Researcher: A binder for the core-binding domain of the tyrosine recombinase XerC faces a mostly helical surface where greasy side chains sit among polar and charged ones. It has to cover the former without stranding the latter away from water or a partner.

The target sequence is: DATLSAVEPFLAHLQIERQVSAHTLDAYRRDLAALIGWASAQGSEDVAQLDSAQLRKFVTAEHRRGLSPKSLQRRLSACRSYYAWLL

The starting minibinder, of 93 residues, is: MSDEEIKRKFREIIREVDGFDAEELMRATEEVFEIMRGKPSLRRQLRMLERSYRIFRRKLGKAKSPEGKREEVERNKVFLKAIGRFVIDLLSR

The two are predicted to dock like this:
């Protein structure tokens, strides 16, 4: 079956909870897609199972790609918020 | 309910939800809750839906204009469809 993803329910939840702008939702969608894509490349089908060491590797990989500190901070914030919602 | 019956019911709701008014939306959401409550493997998903639904109900009750109320209803329609599709996907494995 298709890859399991809770991203859209999470984004819809954020709209209800915080009424974030469409621009912010699009940015978060891209941030979480990057995490999911990276996790898939690492052989993980369930992003919720990633541990802190794997998340640090993701962050390091993103930094090596040249993400600005501001973009990296936003990406981390999106990921942390997503994990808090998943649990 | 069997997984196939649940999926069929959620597909029906997703198909119809864009036309719901607030009362129809709340009834449909409550029906989804009841179905999910009967299936322990969906416990986490039920918690996420219930939390968001409580926020929706609070915001709906606080909305000061018909336009504000319609906006809250539309946001919750998006959420219900997203959760429904997610659950259908989970049950298709």
């Amino acid at each position: 079956d298709a890859t399991l993803s809770a991203v859209e329910p999470f984004l819809a939840h954020l709209q209800i909870e915080r009424q974030v702008s469409a621009h912010t939702l699009d940015a978060y969608r891209r941030d979480l897609a990057a995490l999911i894509g990276w996790a898939s490349a690492q052989g993980s089908e369930d992003v919720a199972q990633l541990d802190s060491a794997q998340l640090r590797k993701f962050v390091t990989a993103e930094h090596r790609r040249g993400l600005s500190p501001k973009s990296l901070q936003r990406r981390l914030s999106a990921c942390r918020s997503y994990y808090a919602w998943l649990l | 309910m069997s997984d196939e019956e649940i999926k069929r019911k959620f597909r029906e709701i997703i198909r119809e939800v864009d036309g719901f008014d607030a009362e129809e939306l709340m009834r449909a959401t409550e029906e989804v809750f009841e179905i999910m409550r009967g299936k322990p493997s969906l416990r986490r998903q039920l918690r996420m839906l219930e939390r968001s639904y409580r926020i929706f109900r609070r915001k709906l009750g606080k909305a000061k204009s018909p336009e504000g109320k319609r906006e809250e209803v539309e946001r919750n329609k998006v959420f219900l469809k997203a959760i429904g599709r997610f659950v259908i996907d989970l049950l298709s494995r």

How do they meet?

Modeller: Every structure and binding outcome here is predicted, and none is measured. On binder helix 3, M48 rests on target W85, S52 hydrogen-bonds to target H13, and I55 and K59 cover target I16 and E17. On helix 4, E72 and R75 reach target Q19, while F79, A82, I83 and F86 follow the target helix from S5 to I16. This design is the current lead until a candidate beats it.

Researcher: Does D89->R + R93->W make the binder stick better?

Modeller: No, predicted binding is far worse. Both original residues, near the binder's C-terminus, only graze the target's N-terminus. The candidate has no reliable pose, and such light contacts don't explain the drop.

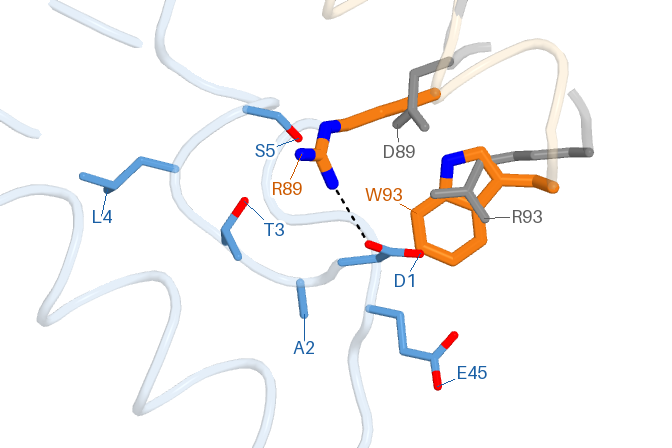
Binder edits D89->R + R93->W near target D1 to S5 and E45, with old side chains gray, new ones orange and target residues blue. Here and below, any dashes link polar atoms that lie close in one sampled model; the text counts only contacts that most of the models share.

Researcher: Does F79->E + R93->W qualify as an improvement?

Modeller: It doesn't; computed binding falls sharply. Binder F79 lies against target A12, H13 and I16, and the candidate cannot be placed confidently. Burying a carboxylate there is probably costly, though the terminal edit may contribute.

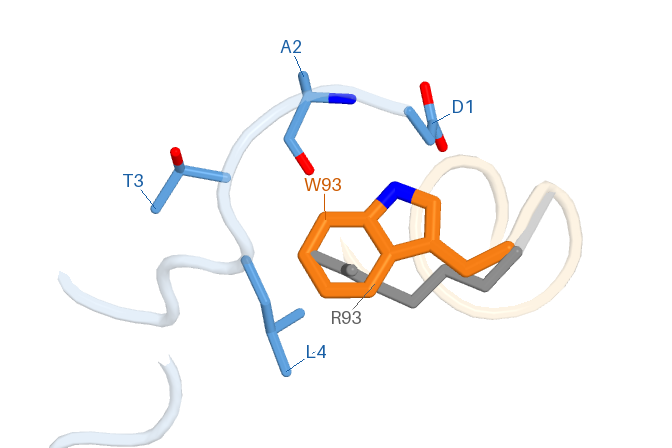
R93->W near target D1 to L4, with the candidate laid onto the earlier pose.

Researcher: Rate S52->T + R75->E as positive, negative or null for affinity.

Modeller: Negative, by prediction. Binder S52 bonds to target H13, and binder R75 leans on target I16 and Q19. Threonine keeps a hydroxyl, while glutamate shortens the side chain and reverses its charge. No dependable pose emerges, and this pair alone cannot assign blame.

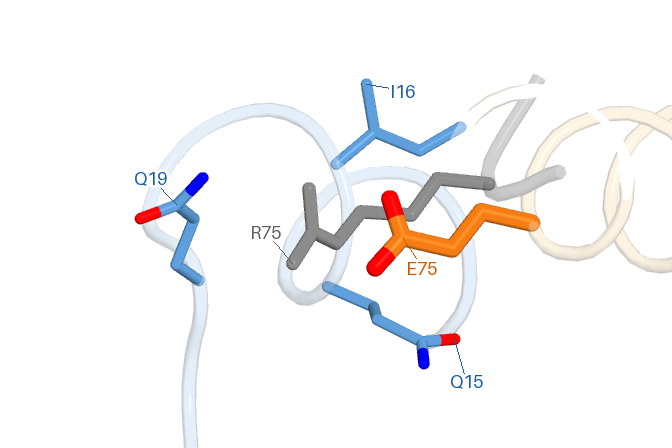
R75->E beside target Q15, I16 and Q19.

Researcher: How does R75->Q + S92->E compare with the current lead?

Modeller: It falls far short in modelled affinity, with no settled pose. Binder S92, on helix 4, has no lasting contact to lose. Glutamine may cover target I16 and Q19 less well than arginine, but both edits also make the binder more negative.

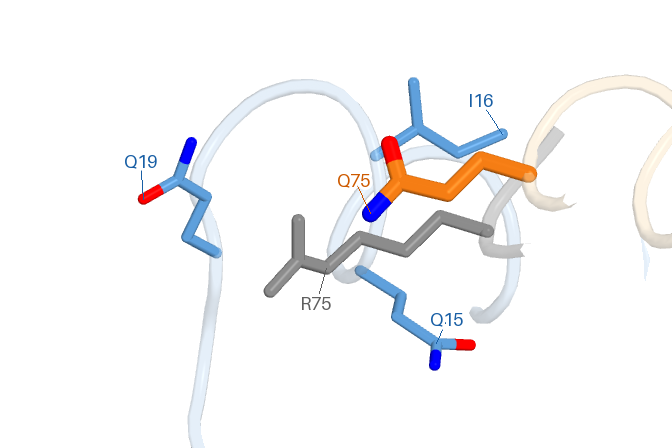
R75->Q beside target Q15, I16 and Q19.

Researcher: Does R44->W + D89->M tighten binding?

Modeller: No, it is predicted to weaken it greatly. Binder R44, on helix 3, skims target A48 and L86, and binder D89 skims target A2. Both lose their charge for a hydrophobic group, but with the placement uncertain, the cause is unclear.

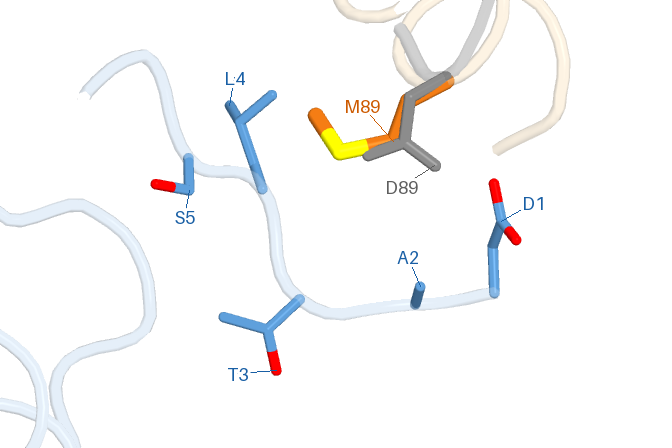
D89->M near target D1 to S5, with the candidate laid onto the earlier pose.

Researcher: I can only budget for gains. Does R75->V + R93->I qualify?

Modeller: It doesn't; expected binding drops steeply and no pose is convincing. Valine probably lacks the reach of binder R75 toward target I16 and Q19, although the loop edit prevents a clean attribution.

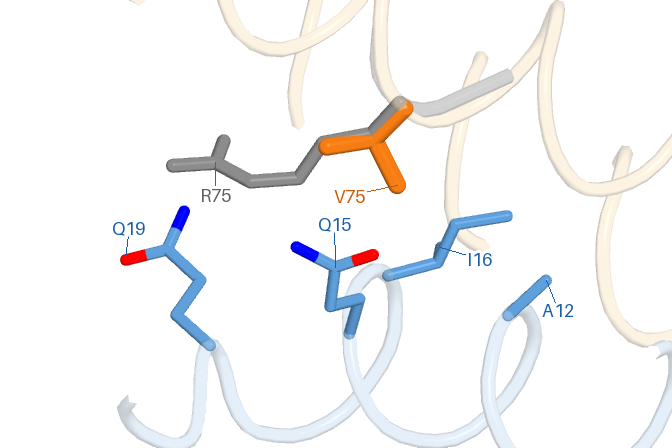
R75->V near target A12, Q15, I16 and Q19, with the candidate laid onto the earlier pose.

Researcher: How would you rate S52->T alone?

Modeller: Strongly positive in the predictions, so it becomes the current lead. Threonine keeps the hydrogen bond to target H13, adds one to target W85, and nestles against target H13 and I16. Its extra methyl plausibly fills space while orienting the hydroxyl. Binder M48 and L49 gain contact with target L86 and W85 respectively, though helix 4 gives up some packing. This suggests R75->E is the liability in the earlier pair.

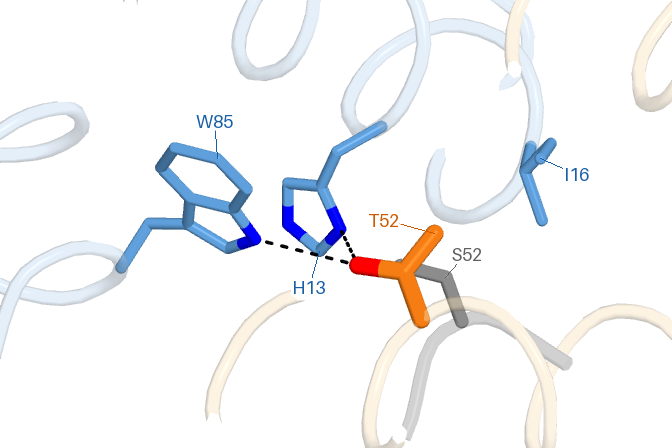
S52->T among target H13, I16 and W85.

Researcher: How does E72->D compare with this lead?

Modeller: It falls short in predicted affinity. Binder E72 now only brushes target Q19, and the shorter aspartate has no regular partner. Binder D89 gains contacts, but T52 leaves target I16 and binder K59 loses its bond to the target E17 backbone, so the cost may be indirect.

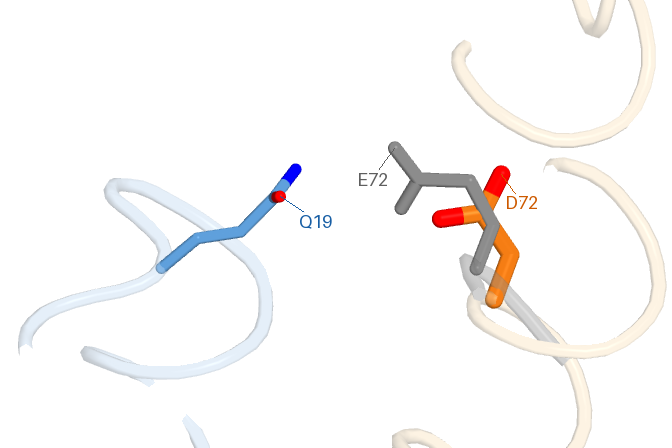
E72->D beside target Q19.

Researcher: Does R51->S + I55->Q improve the grip?

Modeller: No, modelled binding is much worse, with no trustworthy pose. On helix 3, R51 bonds to the target W85 backbone and I55 covers target I16 and E17. Serine is probably too short for the first job and glutamine too polar for the second; either could be responsible.

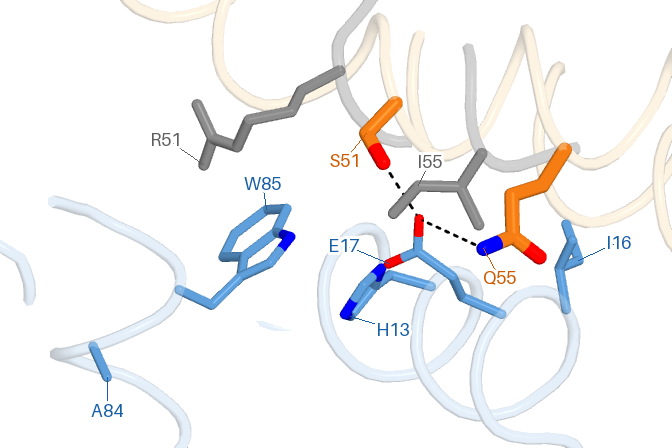
R51->S + I55->Q near target H13, I16, E17, A84 and W85.

Researcher: Does T52->K + E72->D make the cut?

Modeller: It doesn't; predicted binding plunges and the pose is unresolved. E72->D alone costs less, which suggests that a long, charged lysine fits badly in threonine's place among target H13, I16 and W85.

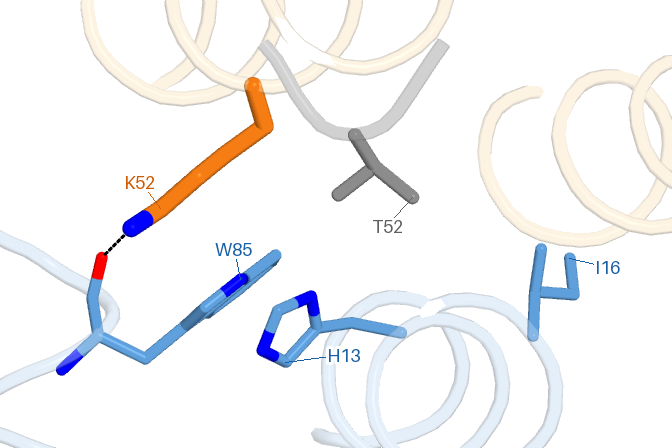
T52->K among target H13, I16 and W85.

Researcher: Is F56->I positive, negative or null?

Modeller: Strongly negative, as computed. Either residue touches target I16 from helix 3, but with isoleucine, binder I55 leaves that residue and binder K59 loses its bond to the target E17 backbone. The broad ring may support its neighbours' positions.

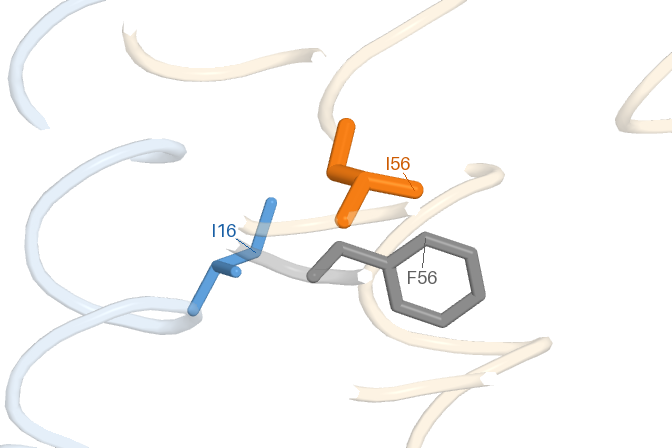
F56->I beside target I16.

Researcher: How does I55->V measure up?

Modeller: It trails the current lead in predicted affinity. Valine retains the contact with target I16 but loses target E17, so isoleucine's extra carbon seems to supply useful reach.

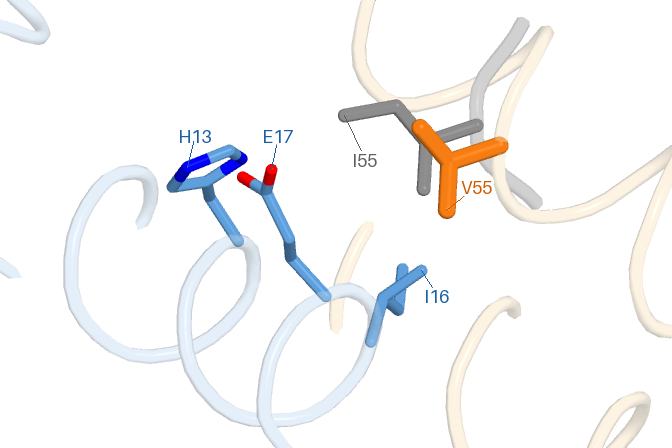
I55->V near target H13, I16 and E17.

Researcher: Does F79->V + L90->F make it stick better?

Modeller: No, expected binding is far weaker, and there is no clear pose. Valine would offer target A12 and I16 less surface than binder F79 does. Binder L90, on helix 4, has no stable target contact, but a ring there could also matter.

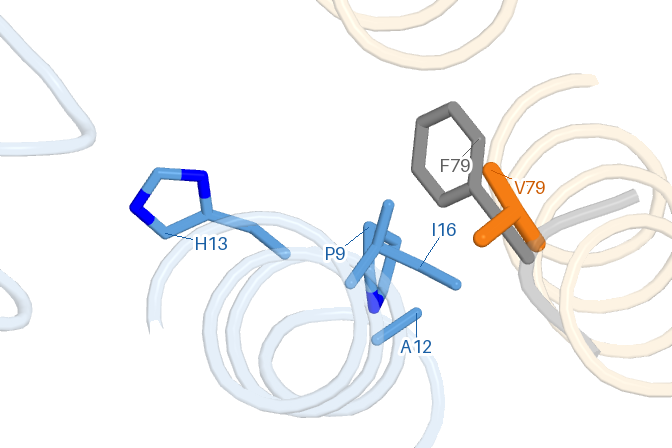
F79->V near target P9, A12, H13 and I16.

Researcher: Does T52->Q + F79->M qualify?

Modeller: It doesn't; computed binding falls a long way, leaving the pose in doubt. Both original residues touch target I16. Replacing a compact side chain and a flat ring with flexible chains may loosen that fit, though their effects cannot be separated.

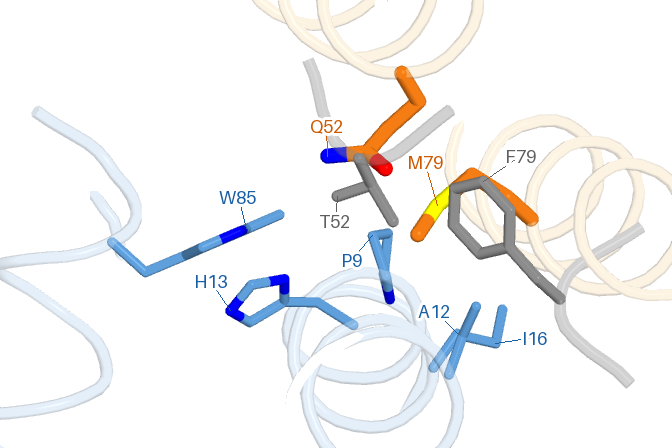
T52->Q + F79->M near target P9, A12, H13, I16 and W85.

Researcher: Rate R75->K + F86->W.

Modeller: Positive for predicted affinity, and both edits join T52 in the current lead. Lysine keeps the charge and the packing against target Q15 and I16, adding a bond to the Q15 backbone. The larger tryptophan still covers target S5, A6 and P9 and also reaches target W85. Binder R47 gains bonds to the target L86 and L87 backbone, while binder L49 and T52 lose links to target W85. Neither edit can take sole credit.

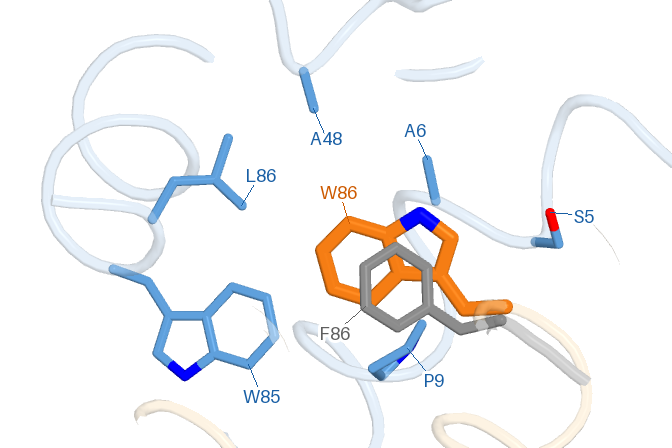
F86->W near target S5, A6, P9 and W85, with the old binder laid onto the new pose.

Researcher: How does R51->M + T52->N compare?

Modeller: It falls short in modelled affinity. Methionine lies against target W85 but cannot make arginine's bond to its backbone, and asparagine loses threonine's hold on target H13. Binder K59 trades backbone bonds for a salt bridge to target E17, which also sits near the like charge of binder E72. The lost hydrogen bonds plausibly outweigh the gains.

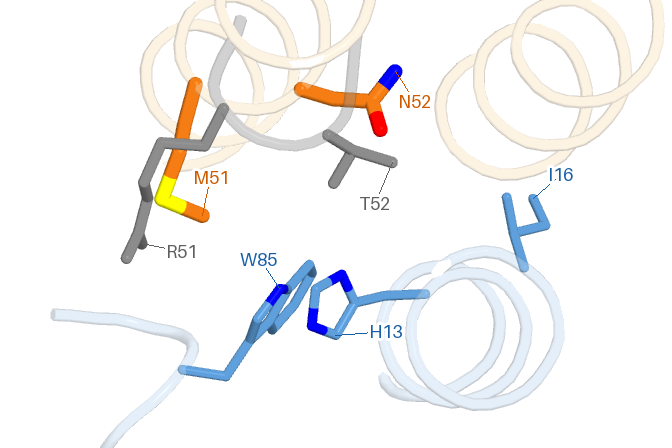
R51->M + T52->N near target H13, I16 and W85.

Researcher: Does R44->L + M48->P strengthen binding?

Modeller: Yes, predicted binding improves, and both edits are kept. Leucine gives up arginine's bond to the target A48 backbone, while proline, like methionine, touches target W85 and L86. Binder L49 and T52 regain target W85 and binder E71 bonds to target Q19, though binder R47, F79 and I83 lose some contact. Proline often strains helices but may help reposition this one; the pair leaves that unproven.

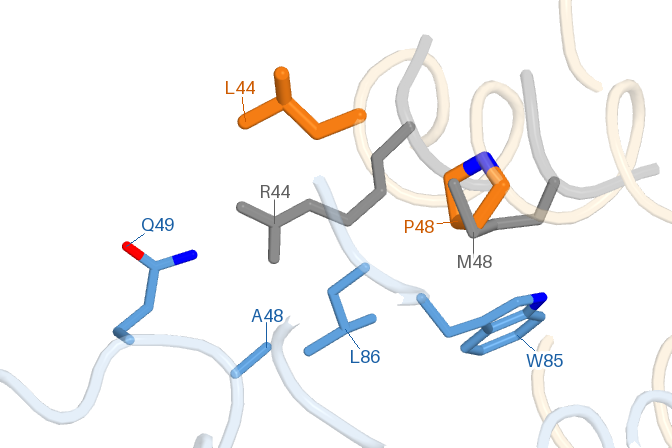
R44->L + M48->P near target A48, Q49, W85 and L86.

Researcher: Which design ranks highest overall?

Modeller: The one carrying R44->L + M48->P + S52->T + R75->K + F86->W. Its interface is confidently modelled, and it is predicted to bind far better than the start.

Its sequence is: MSDEEIKRKFREIIREVDGFDAEELMRATEEVFEIMRGKPSLRLQLRPLERTYRIFRRKLGKAKSPEGKREEVEKNKVFLKAIGRWVIDLLSR

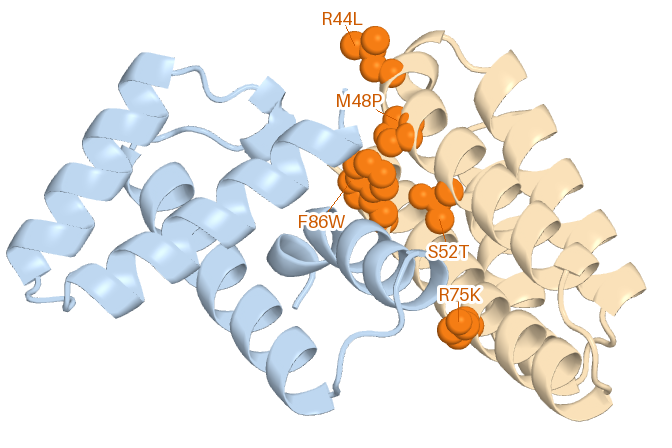
The whole final complex, with the target pale blue, the binder pale orange and side chains that differ from the start as orange spheres.

Researcher: What does this target want from a binder?

Modeller: The predictions favor surrounding target I16 with binder T52, I55, F56 and F79. The clearest preference is threonine at 52, compact enough to pack while bonding to target H13 and W85. Isoleucine beats valine at 55, and phenylalanine beats isoleucine at 56.

Paired edits give less certain support for an aromatic ring at binder 79, tryptophan at 86 over target P9, proline at 48 beside target W85, and a long, positive side chain at 75. Around this core, binder R47, R51, K59 and K75 offer hydrogen bonds to the target backbone.

The predictions argue against longer side chains at binder 52, smaller or more polar ones in the hydrophobic core, and shortening E72. Even lightly engaged positions at the rim should not be assumed free to change.